# Reshaping a nanobody against a nitroreductase

The target is a nitroreductase from Actinomycetota, or possibly one domain of it: MANSAPSGANSWNAGVIREFRANGGRVGGALADATIILLHQIGARSGIERITPVGCFPQGDGRFAIIASNGGSPRHPDWYYNLKAHPRITIELGTETFTVVAEEVDDDARAELLSKAIAERPEIAGFQARVTRKIPILMLTRQD

The starting binder is a nanobody of 120 residues: QWQLVESGGGLVQAGGSLRLSCTASGFTRSPQFMGWYRQTAGNEREWVALIDDDGKRFYADSVKGRFTISRDNAKNTVYLQMNSLKPEDTAVYYCTAIIAFGGPLSAKYWGQGTPVTVSS

Folding the sequences together gives this model.
């Protein structure tokens, strides 16, 4: 019987969260090139807090772009819907924990941000090619 | 346990061709993407080409029309055919494998690198 891969993405995420918190927001190895945040999102239906590690693209001035590629899945990730329903959330970045507000960017900003992101992570182009949905981008803006 | 083994680098005159290969083994989950980055001295690694598990190919603008990525599923090997080489193609070329574990992050794995020098 094949070991259940981290398709239990939950168990892989748990390991990332532990390393993130133990190492000042750094996660090594296969994730060493990523800027990682921990999203403390509120479930759109359940109201239950969920914490998900997400790669982000810092834009300066307290702004961080996150891309809802969901590994090329035909559906947006749960955190997209959760942030649309509850856009004021807490994130962890490095050793800081602070409040952000999430806003979906318009089509022009999306195209520009996506182009920059693909230059860093070309698999995003592959994820977009696998789906008919426009992959959304949310801008997280620091509050305080 | 995982390995990415690159070969095919070397010295070539401008206008010439090289074929790089990279064999993947020991991954507990097959990479959704394999491909190539390159790095010149003093610079960040830059993406060159990517091929997904369905065979769809993606290229950086600087190499479109000159480079072709392909894969041989029976050998777990990806190739980069580099034609019409220019001195600015001189770099260390790194094989990469990318696994999206169904989550929002992609794990990226690197080979050892194979040097390519294009003389003018």
């Amino acid at each position: 019987m094949a070991n259940s891969a981290p398709s239990g993405a939950n168990s892989w995420n748990a390991g990332v969260i532990r390393e993130f918190r133990a190492n000042g927001g750094r996660v090594g190895g296969a994730l060493a090139d990523a800027t990682i945040i921990l999203l403390h999102q509120i479930g759109a239906r359940s109201g239950i807090e969920r914490i998900t590690p997400v790669g982000c693209f810092p834009q300066g001035d307290g702004r961080f772009a996150i891309i809802a590629s969901n590994g090329g899945s035909p559906r947006h990730p749960d955190w997209y819907y959760n942030l649309k329903a509850h856009p004021r959330i807490t994130i962890e970045l490095g050793t800081e924990t602070f409040t952000v507000v999430a806003e979906e960017v318009d089509d022009d900003a999306r195209a520009e941000l996506l182009s920059k992101a693909i230059a860093e992570r070309p698999e995003i182009a592959g994820f977009q090619a696998r789906v008919t949905r426009k992959i959304p981008i949310l801008m997280l803006t620091r509050q305080d | 346990q995982w390995q990415l083994v690159e070969s095919g680098g070397g010295l070539v005159q401008a206008g010439g061709s090289l074929r790089l290969s990279c064999t993947a083994s020991g991954f507990t989950r097959s990479p959704q993407f394999m491909g190539w980055y390159r790095q010149t001295a003093g610079n960040e690694r830059e993406w060159v080409a990517l091929i997904d598990d369905d065979g769809k190919r993606f290229y950086a603008d600087s190499v479109k029309g000159r480079f072709t990525i392909s894969r041989d599923n029976a050998k777990n090997t990806v190739y980069l055919q580099m034609n019409s080489l220019k001195p600015e193609d001189t770099a260390v070329y790194y094989c990469t494998a990318i696994i999206a574990f169904g989550g929002p992050l992609s794990a990226k794995y690197w080979g050892q690198g194979t040097p390519v020098t294009v003389s003018s």

Numbering runs sequentially along each chain, without an antibody scheme. The structures and outcomes here are all predictions, with no affinity measurements behind them.

The nanobody's CDR1, CDR2 and framework cover a helical stretch of the target from Pro122 to Arg130. Its CDR3 loop reaches across the target's Trp12, Ala30 and Leu31 to a strand carrying Thr52 to Val54. Each design is built on and compared with the best so far, which we call the reference.

## 1. A107V

Ala107 in CDR3 only grazes the target's Trp12, Ala30 and Leu31. What is the predicted effect of A107V on binding?

Negative, and strongly so. No reliable bound arrangement emerges, so there are no new contacts to inspect. Perhaps a branched side chain crowds this spot or distorts the loop. The starting design remains the reference.

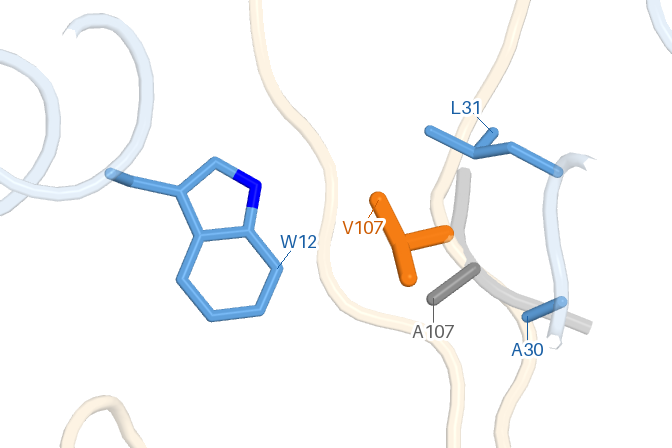
A107V beside target Trp12, Ala30 and Leu31, with the old side chain gray, the new one orange and the target's residues blue. Throughout, dashed lines are the polar contacts of just the one model drawn; some don't hold up in repeat predictions, and the text doesn't count them.

## 2. P104D

Pro104 in CDR3 rests against the target's Thr52 and Val54. Is P104D a neutral change as far as binding goes?

No, it is predicted to be beneficial. Asp104 lies against target Val54 and Trp79 and pairs its backbone with that of Gly55. It also hydrogen-bonds to the target's Ser69 and Trp79 side chains and the backbone of Ser69 and Asn70, while binder Gly103 gains a backbone bond to target Gly71. Aspartate offers a carboxylate and a backbone NH, both absent from proline, which probably suit this polar patch. We keep P104D.

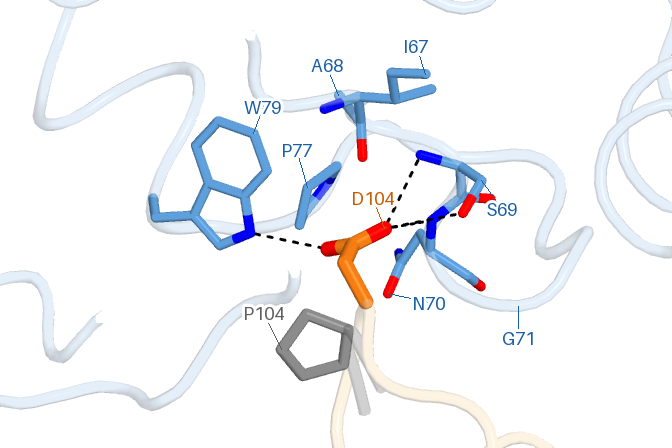
P104D with target Ser69, Asn70, Gly71 and Trp79.

## 3. F101P and K108R

In CDR3, Phe101 leans on target Trp12, and Lys108 makes a backbone hydrogen bond with target Ala30 while sitting near the similarly charged Arg121. How would you characterise the impact of F101P with K108R on the bound state?

The modelled bound state is stabilised. Pro101 still meets Trp12. Arg108 keeps the Ala30 bond, adds a salt bridge to target Asp33 and a hydrogen bond to the target's Glu120 backbone, and lies against Arg121. Binder Ala107 settles onto Ala30, while binder Ala100 eases off target Phe127. Arginine's broad, hydrogen-donating tip may explain the gain, but proline could also help by stiffening the loop. Both changes go forward.

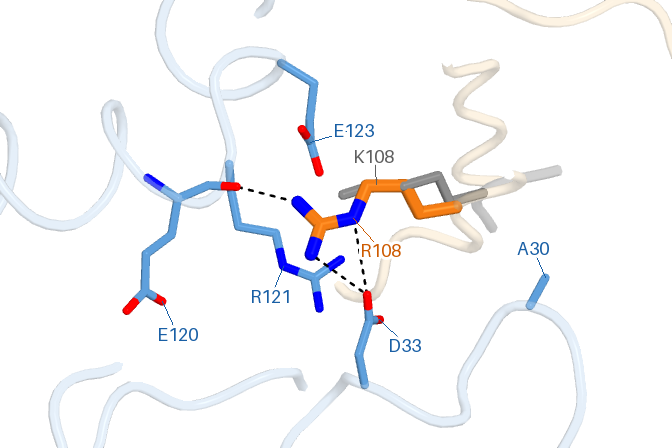
K108R among target Ala30, Asp33, Glu120, Arg121 and Glu123.

## 4. Y109F

Tyr109, at the end of CDR3, sits against target Ala30. Would you expect Y109F to loosen the binder's hold?

No, the predicted hold is about the same. Phe109 makes the same contact, suggesting that the hydroxyl adds little. The reference keeps tyrosine.

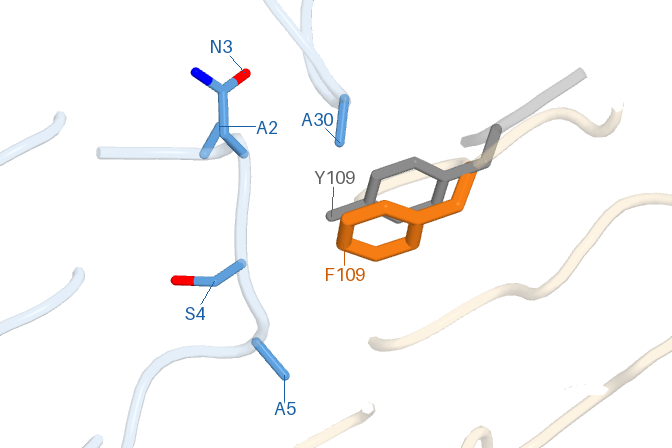
Y109F near target Ala30 and the stretch from Ala2 to Ala5.

## 5. G103P and D104W

In CDR3, Gly103 bonds to the target's Gly71 backbone, and Asp104 to its Trp79 side chain and the backbone of Gly55, Ser69 and Asn70. What is your best estimate: does G103P with D104W strengthen, weaken or preserve binding?

It weakens binding, by the computed estimate. Pro103 makes backbone bonds with target Asn70 and Gly71. Trp104 keeps the Gly55 bond and spreads over target Asn13, Thr52, Pro53 and Val54, bonding to the Pro53 backbone, while binder Leu105 trades target Ile36 for Val54. The added bulk may not repay the loss of aspartate's hydrogen bonds, although this design cannot separate the changes. Neither is kept.

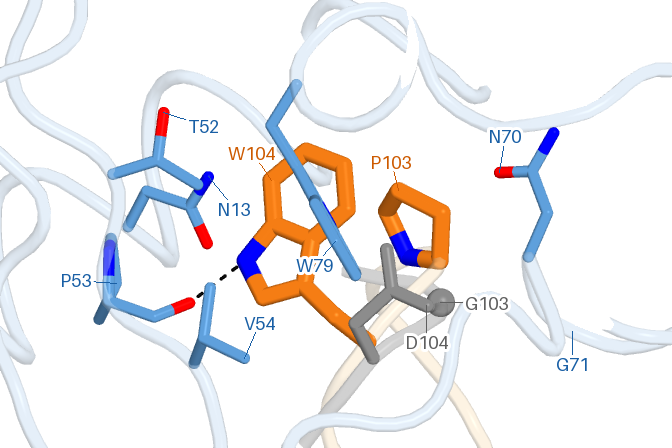
G103P and D104W with target Asn13, Thr52 to Val54, Asn70, Gly71 and Trp79.

## 6. S106D

Ser106 in CDR3 touches and hydrogen-bonds to target Glu123, and its backbone bonds to target Arg121. Assume S106D is introduced. Is binding predicted to drop?

Yes, it is predicted to drop. Asp106 meets target Phe127, but loses those bonds and puts a negative charge beside Glu123. Binder Asp104 also loses its bonds to the target's Ser69 and Asn70 backbone. Replacing a hydrogen donor with a repelling charge probably costs more than a new salt bridge from binder Arg108 to Glu123 returns. Serine stays.

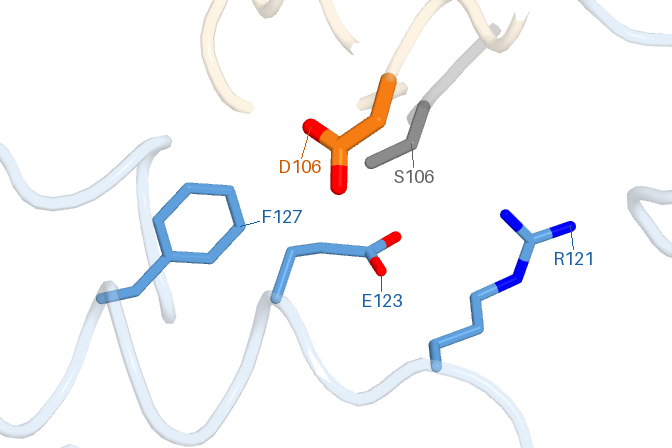
S106D beside target Arg121, Glu123 and Phe127.

## 7. R108E

Arg108 in CDR3 pairs with target Asp33, bonds to the target backbone at Ala30 and Glu120, and lies along Arg121. What effect should we predict for R108E?

Negative, by a wide margin. The binder can no longer be placed on the target with confidence. A plausible reason is that glutamate would repel Asp33 and has no hydrogen to donate to the Glu120 backbone, whatever attraction Arg121 might offer. We retain arginine.

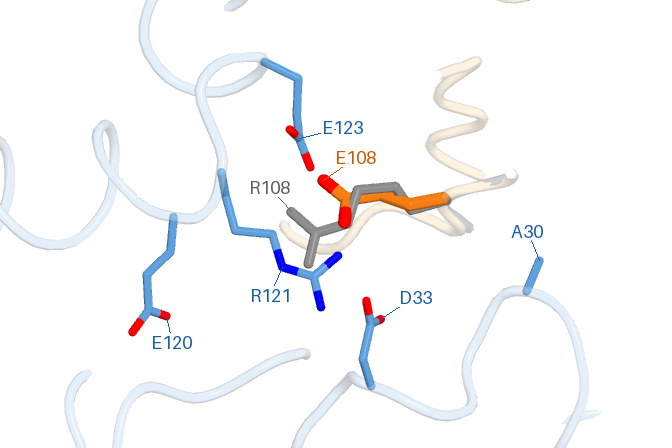
R108E laid onto the reference's pose, with target Ala30, Asp33, Glu120, Arg121 and Glu123.

## 8. R29S and S106A

Arg29 in CDR1 just brushes target Gly8, while Ser106 in CDR3 bonds to target Glu123 and Arg121. Is R29S with S106A neutral for binding?

No, the pair is predicted to be detrimental. Ser29 finds no lasting partner, and Ala106 only skims the target's Ala30, Leu31, Arg121 and Glu123. Binder Asp104 again loses its bonds to the target's Ser69 and Asn70 backbone. The missing hydroxyl at 106 is a likely cause, consistent with S106D, but R29S may contribute. The reference stands.

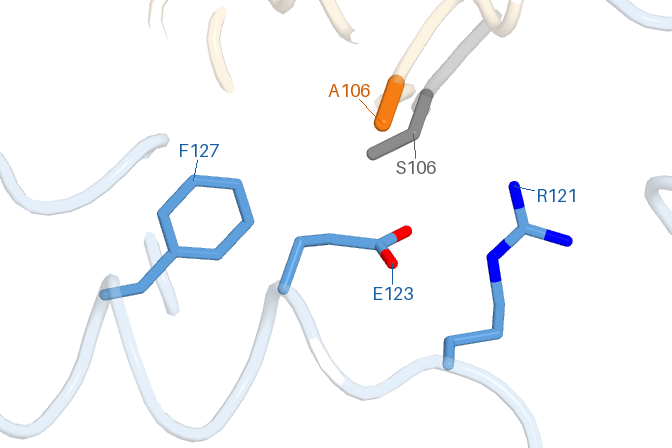
S106A with target Arg121, Glu123 and Phe127.

## 9. G102E

Gly102 in CDR3 makes glancing contact with the target's Ala9, Trp12 and Asn13. What does G102E do to the bound state?

It destabilises it in the model. Glu102 only brushes target Asn10 and Asn13. Elsewhere, binder Gln32, Ala100 and Asp104 gain contacts and Ala107 loses its packing, so the contacts do not readily explain the result. Possibly a long, charged side chain gives up water here without finding a partner. The change is set aside.

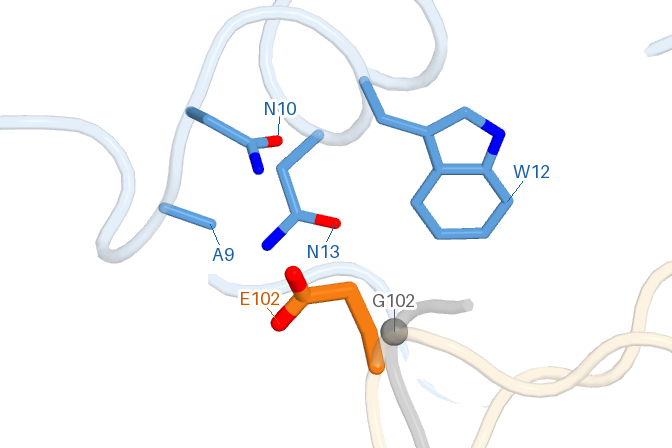
G102E near target Ala9, Asn10, Trp12 and Asn13.

## 10. A100V and G102S

In CDR3, Ala100 scarcely reaches target Phe127, and Gly102 sits lightly by target Ala9, Trp12 and Asn13. Would you expect A100V with G102S to loosen the hold?

No, the pair is predicted to tighten it. Val100 now presses on Phe127, and Ser102 on Trp12. Binder Gly103 gains a backbone bond to target Asn70, and binder Leu105 meets target Pro53 and Val54, although Asp104 gives up some of its contacts. Modestly larger side chains seem to fill space beside the aromatic rings, but neither change can be credited alone. Both join the reference.

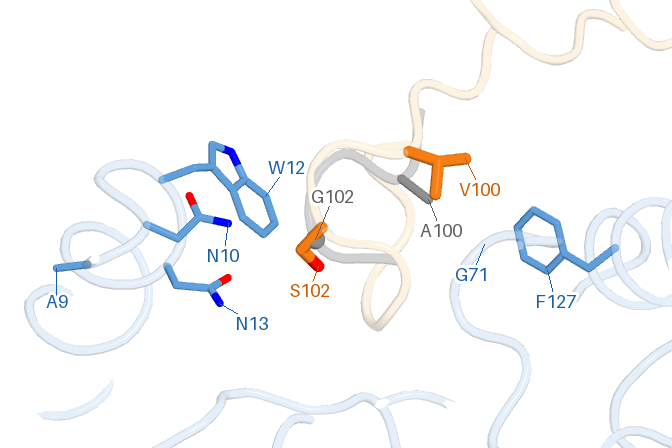
A100V and G102S with target Ala9, Trp12, Asn13, Gly71 and Phe127.

## 11. G103P

Gly103 in CDR3 now shares backbone hydrogen bonds with target Asn70 and Gly71. By your best estimate, does G103P alone strengthen, weaken or preserve binding?

It strengthens it, according to the prediction. Pro103 keeps the Gly71 bond and rests against Asn70, while binder Leu105 slips off target Leu31. Proline probably holds the loop near its bound shape, so less flexibility is lost on binding. This points to D104W as the trouble in design 5, though the surrounding loop has changed since. G103P is carried forward.

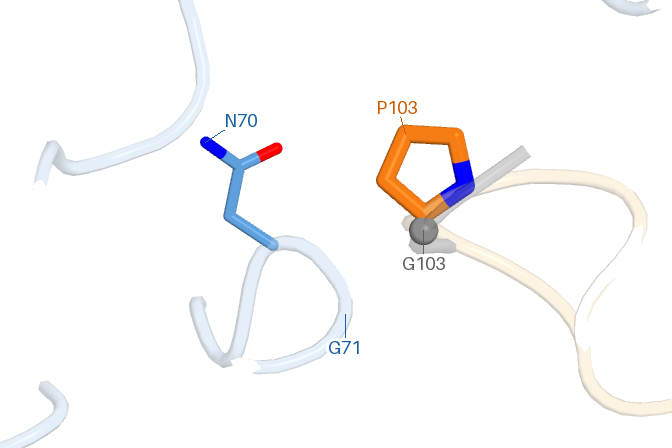
G103P beside target Asn70 and Gly71.

## 12. L50V

Leu50 in CDR2 covers target Pro122 and Glu123. Suppose L50V is introduced. Is binding predicted to drop?

No, it is predicted to stay roughly level. The shorter Val50 reaches only Pro122, and binder Arg108 loses its bond to target Glu120. Framework Trp47, however, gains bonds to the target backbone at Ile118 and Ala119, which may compensate. Leucine remains in the reference.

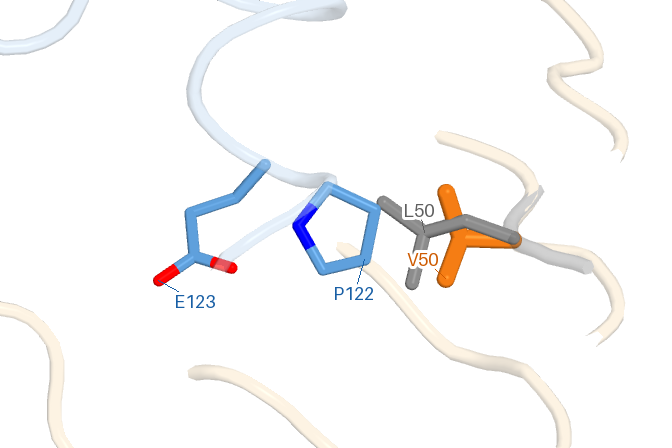
L50V with target Pro122 and Glu123.

## 13. D53Y

Asp53 in CDR2 forms a salt bridge with target Arg130. What is the predicted effect of D53Y on binding?

Neutral. Tyr53 makes no persistent contact with the target. The lost bridge may be worth little because binder Asp52 also pairs with Arg130. The reference keeps Asp53.

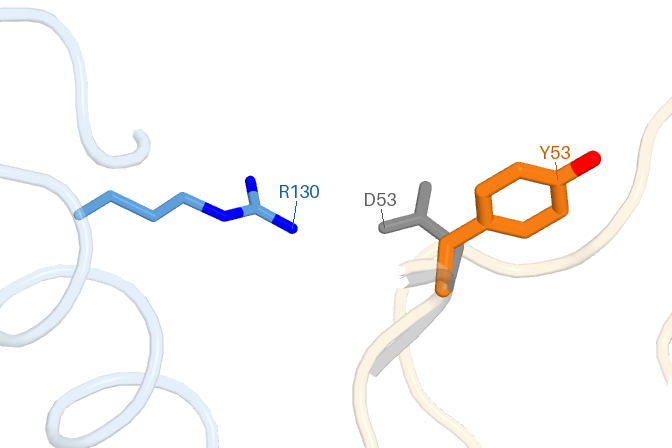
D53Y beside target Arg130.

## 14. D104G and R108S

In CDR3, Asp104 touches target Val54 and bonds to Gly55 and Trp79, while Arg108 engages target Ala30, Asp33 and Glu120. Is D104G with R108S neutral as far as binding goes?

No, it is predicted to be severely detrimental. Gly104 retains only the backbone bond to Gly55. Ser108 keeps the Ala30 bond and adds one to target Arg121, but loses Asp33 and Glu120. Binder Tyr37 and Pro103 also lose hydrogen bonds, though other loop contacts appear. The loop has probably lost its polar anchors, but we cannot divide the cost between the changes. Neither goes forward.

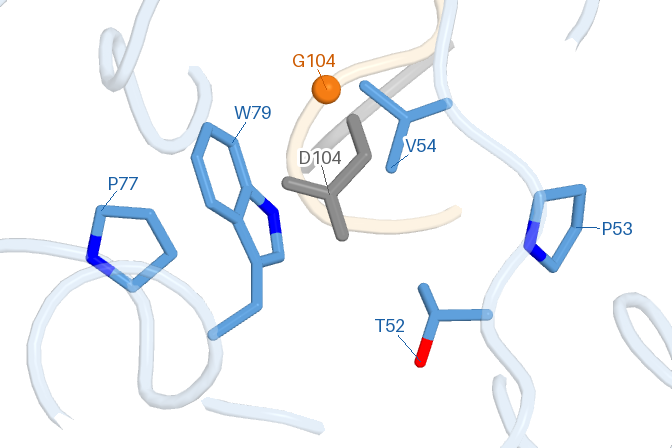
D104G with target Thr52, Pro53, Val54, Pro77 and Trp79.

## 15. Q32L and I98L

Gln32 in CDR1 lightly brushes target Arg130, and Ile98 in CDR3 rests on target Glu123. How would you describe the impact of Q32L with I98L on the bound state?

The computed bound state is destabilised. Leu32 only grazes target Phe127 and Arg130. Leu98 still meets Glu123, but binder Ser106 loses its hydrogen bond and packing there. Leucine's different branching may disturb that arrangement, although Q32L could share the blame. The reference is unchanged.

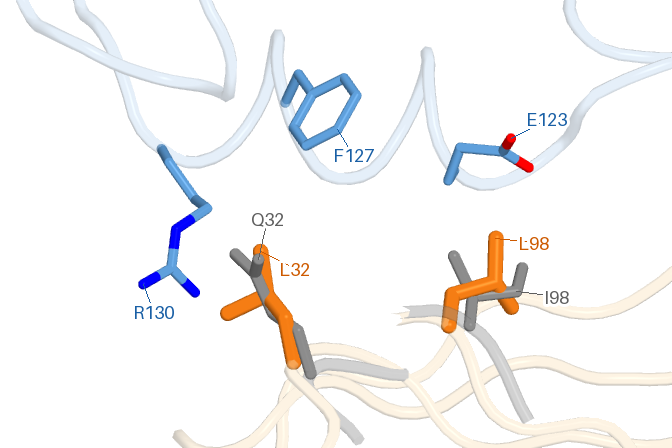
Q32L and I98L with target Glu123, Phe127 and Arg130.

## What the target asks of a binder

The best overall is design 11, which carries A100V, F101P, G102S, G103P, P104D and K108R, all in CDR3. It is predicted to bind far better than the start, with a confidently modelled interface.

Its sequence is: QWQLVESGGGLVQAGGSLRLSCTASGFTRSPQFMGWYRQTAGNEREWVALIDDDGKRFYADSVKGRFTISRDNAKNTVYLQMNSLKPEDTAVYYCTAIIVPSPDLSARYWGQGTPVTVSS

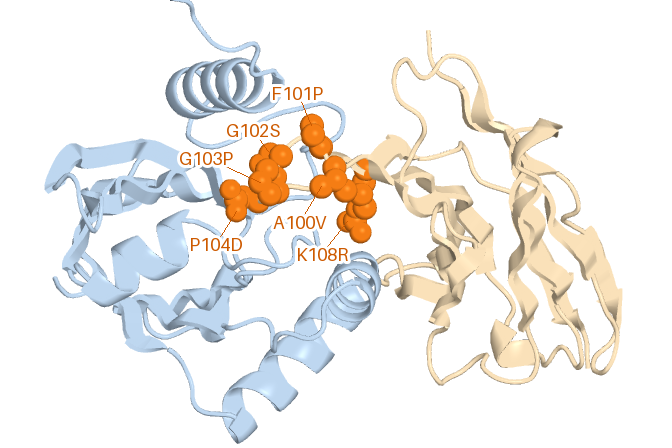
The whole final complex, with the target pale blue, the binder pale orange and side chains that differ from the start as orange spheres.

The predictions favor a CDR3 with well-matched polar groups: aspartate at 104 by target Gly55 and Trp79, serine at 106 facing target Glu123, and arginine at 108 reaching target Asp33 and Glu120. They also favor proline at 103 and, with less certain individual credit, compact Val100, Pro101 and Ser102 against the target's Phe127 and Trp12.

Binder Leu105 supplies hydrophobic packing within the loop, while Phe33, Tyr37, Trp47 and Phe58 cover the target helix and Asp52 pairs with target Arg130, though none of these is varied. Valine at 50, tyrosine at 53 and phenylalanine at 109 are each tolerated without gain.

The predictions argue against an acidic side chain at binder position 102, 106 or 108, and against enlarging Ala107 to valine. On the weaker evidence of paired changes, they also discourage tryptophan or glycine at 104, alanine at 106, serine at 108, and leucines at 32 and 98.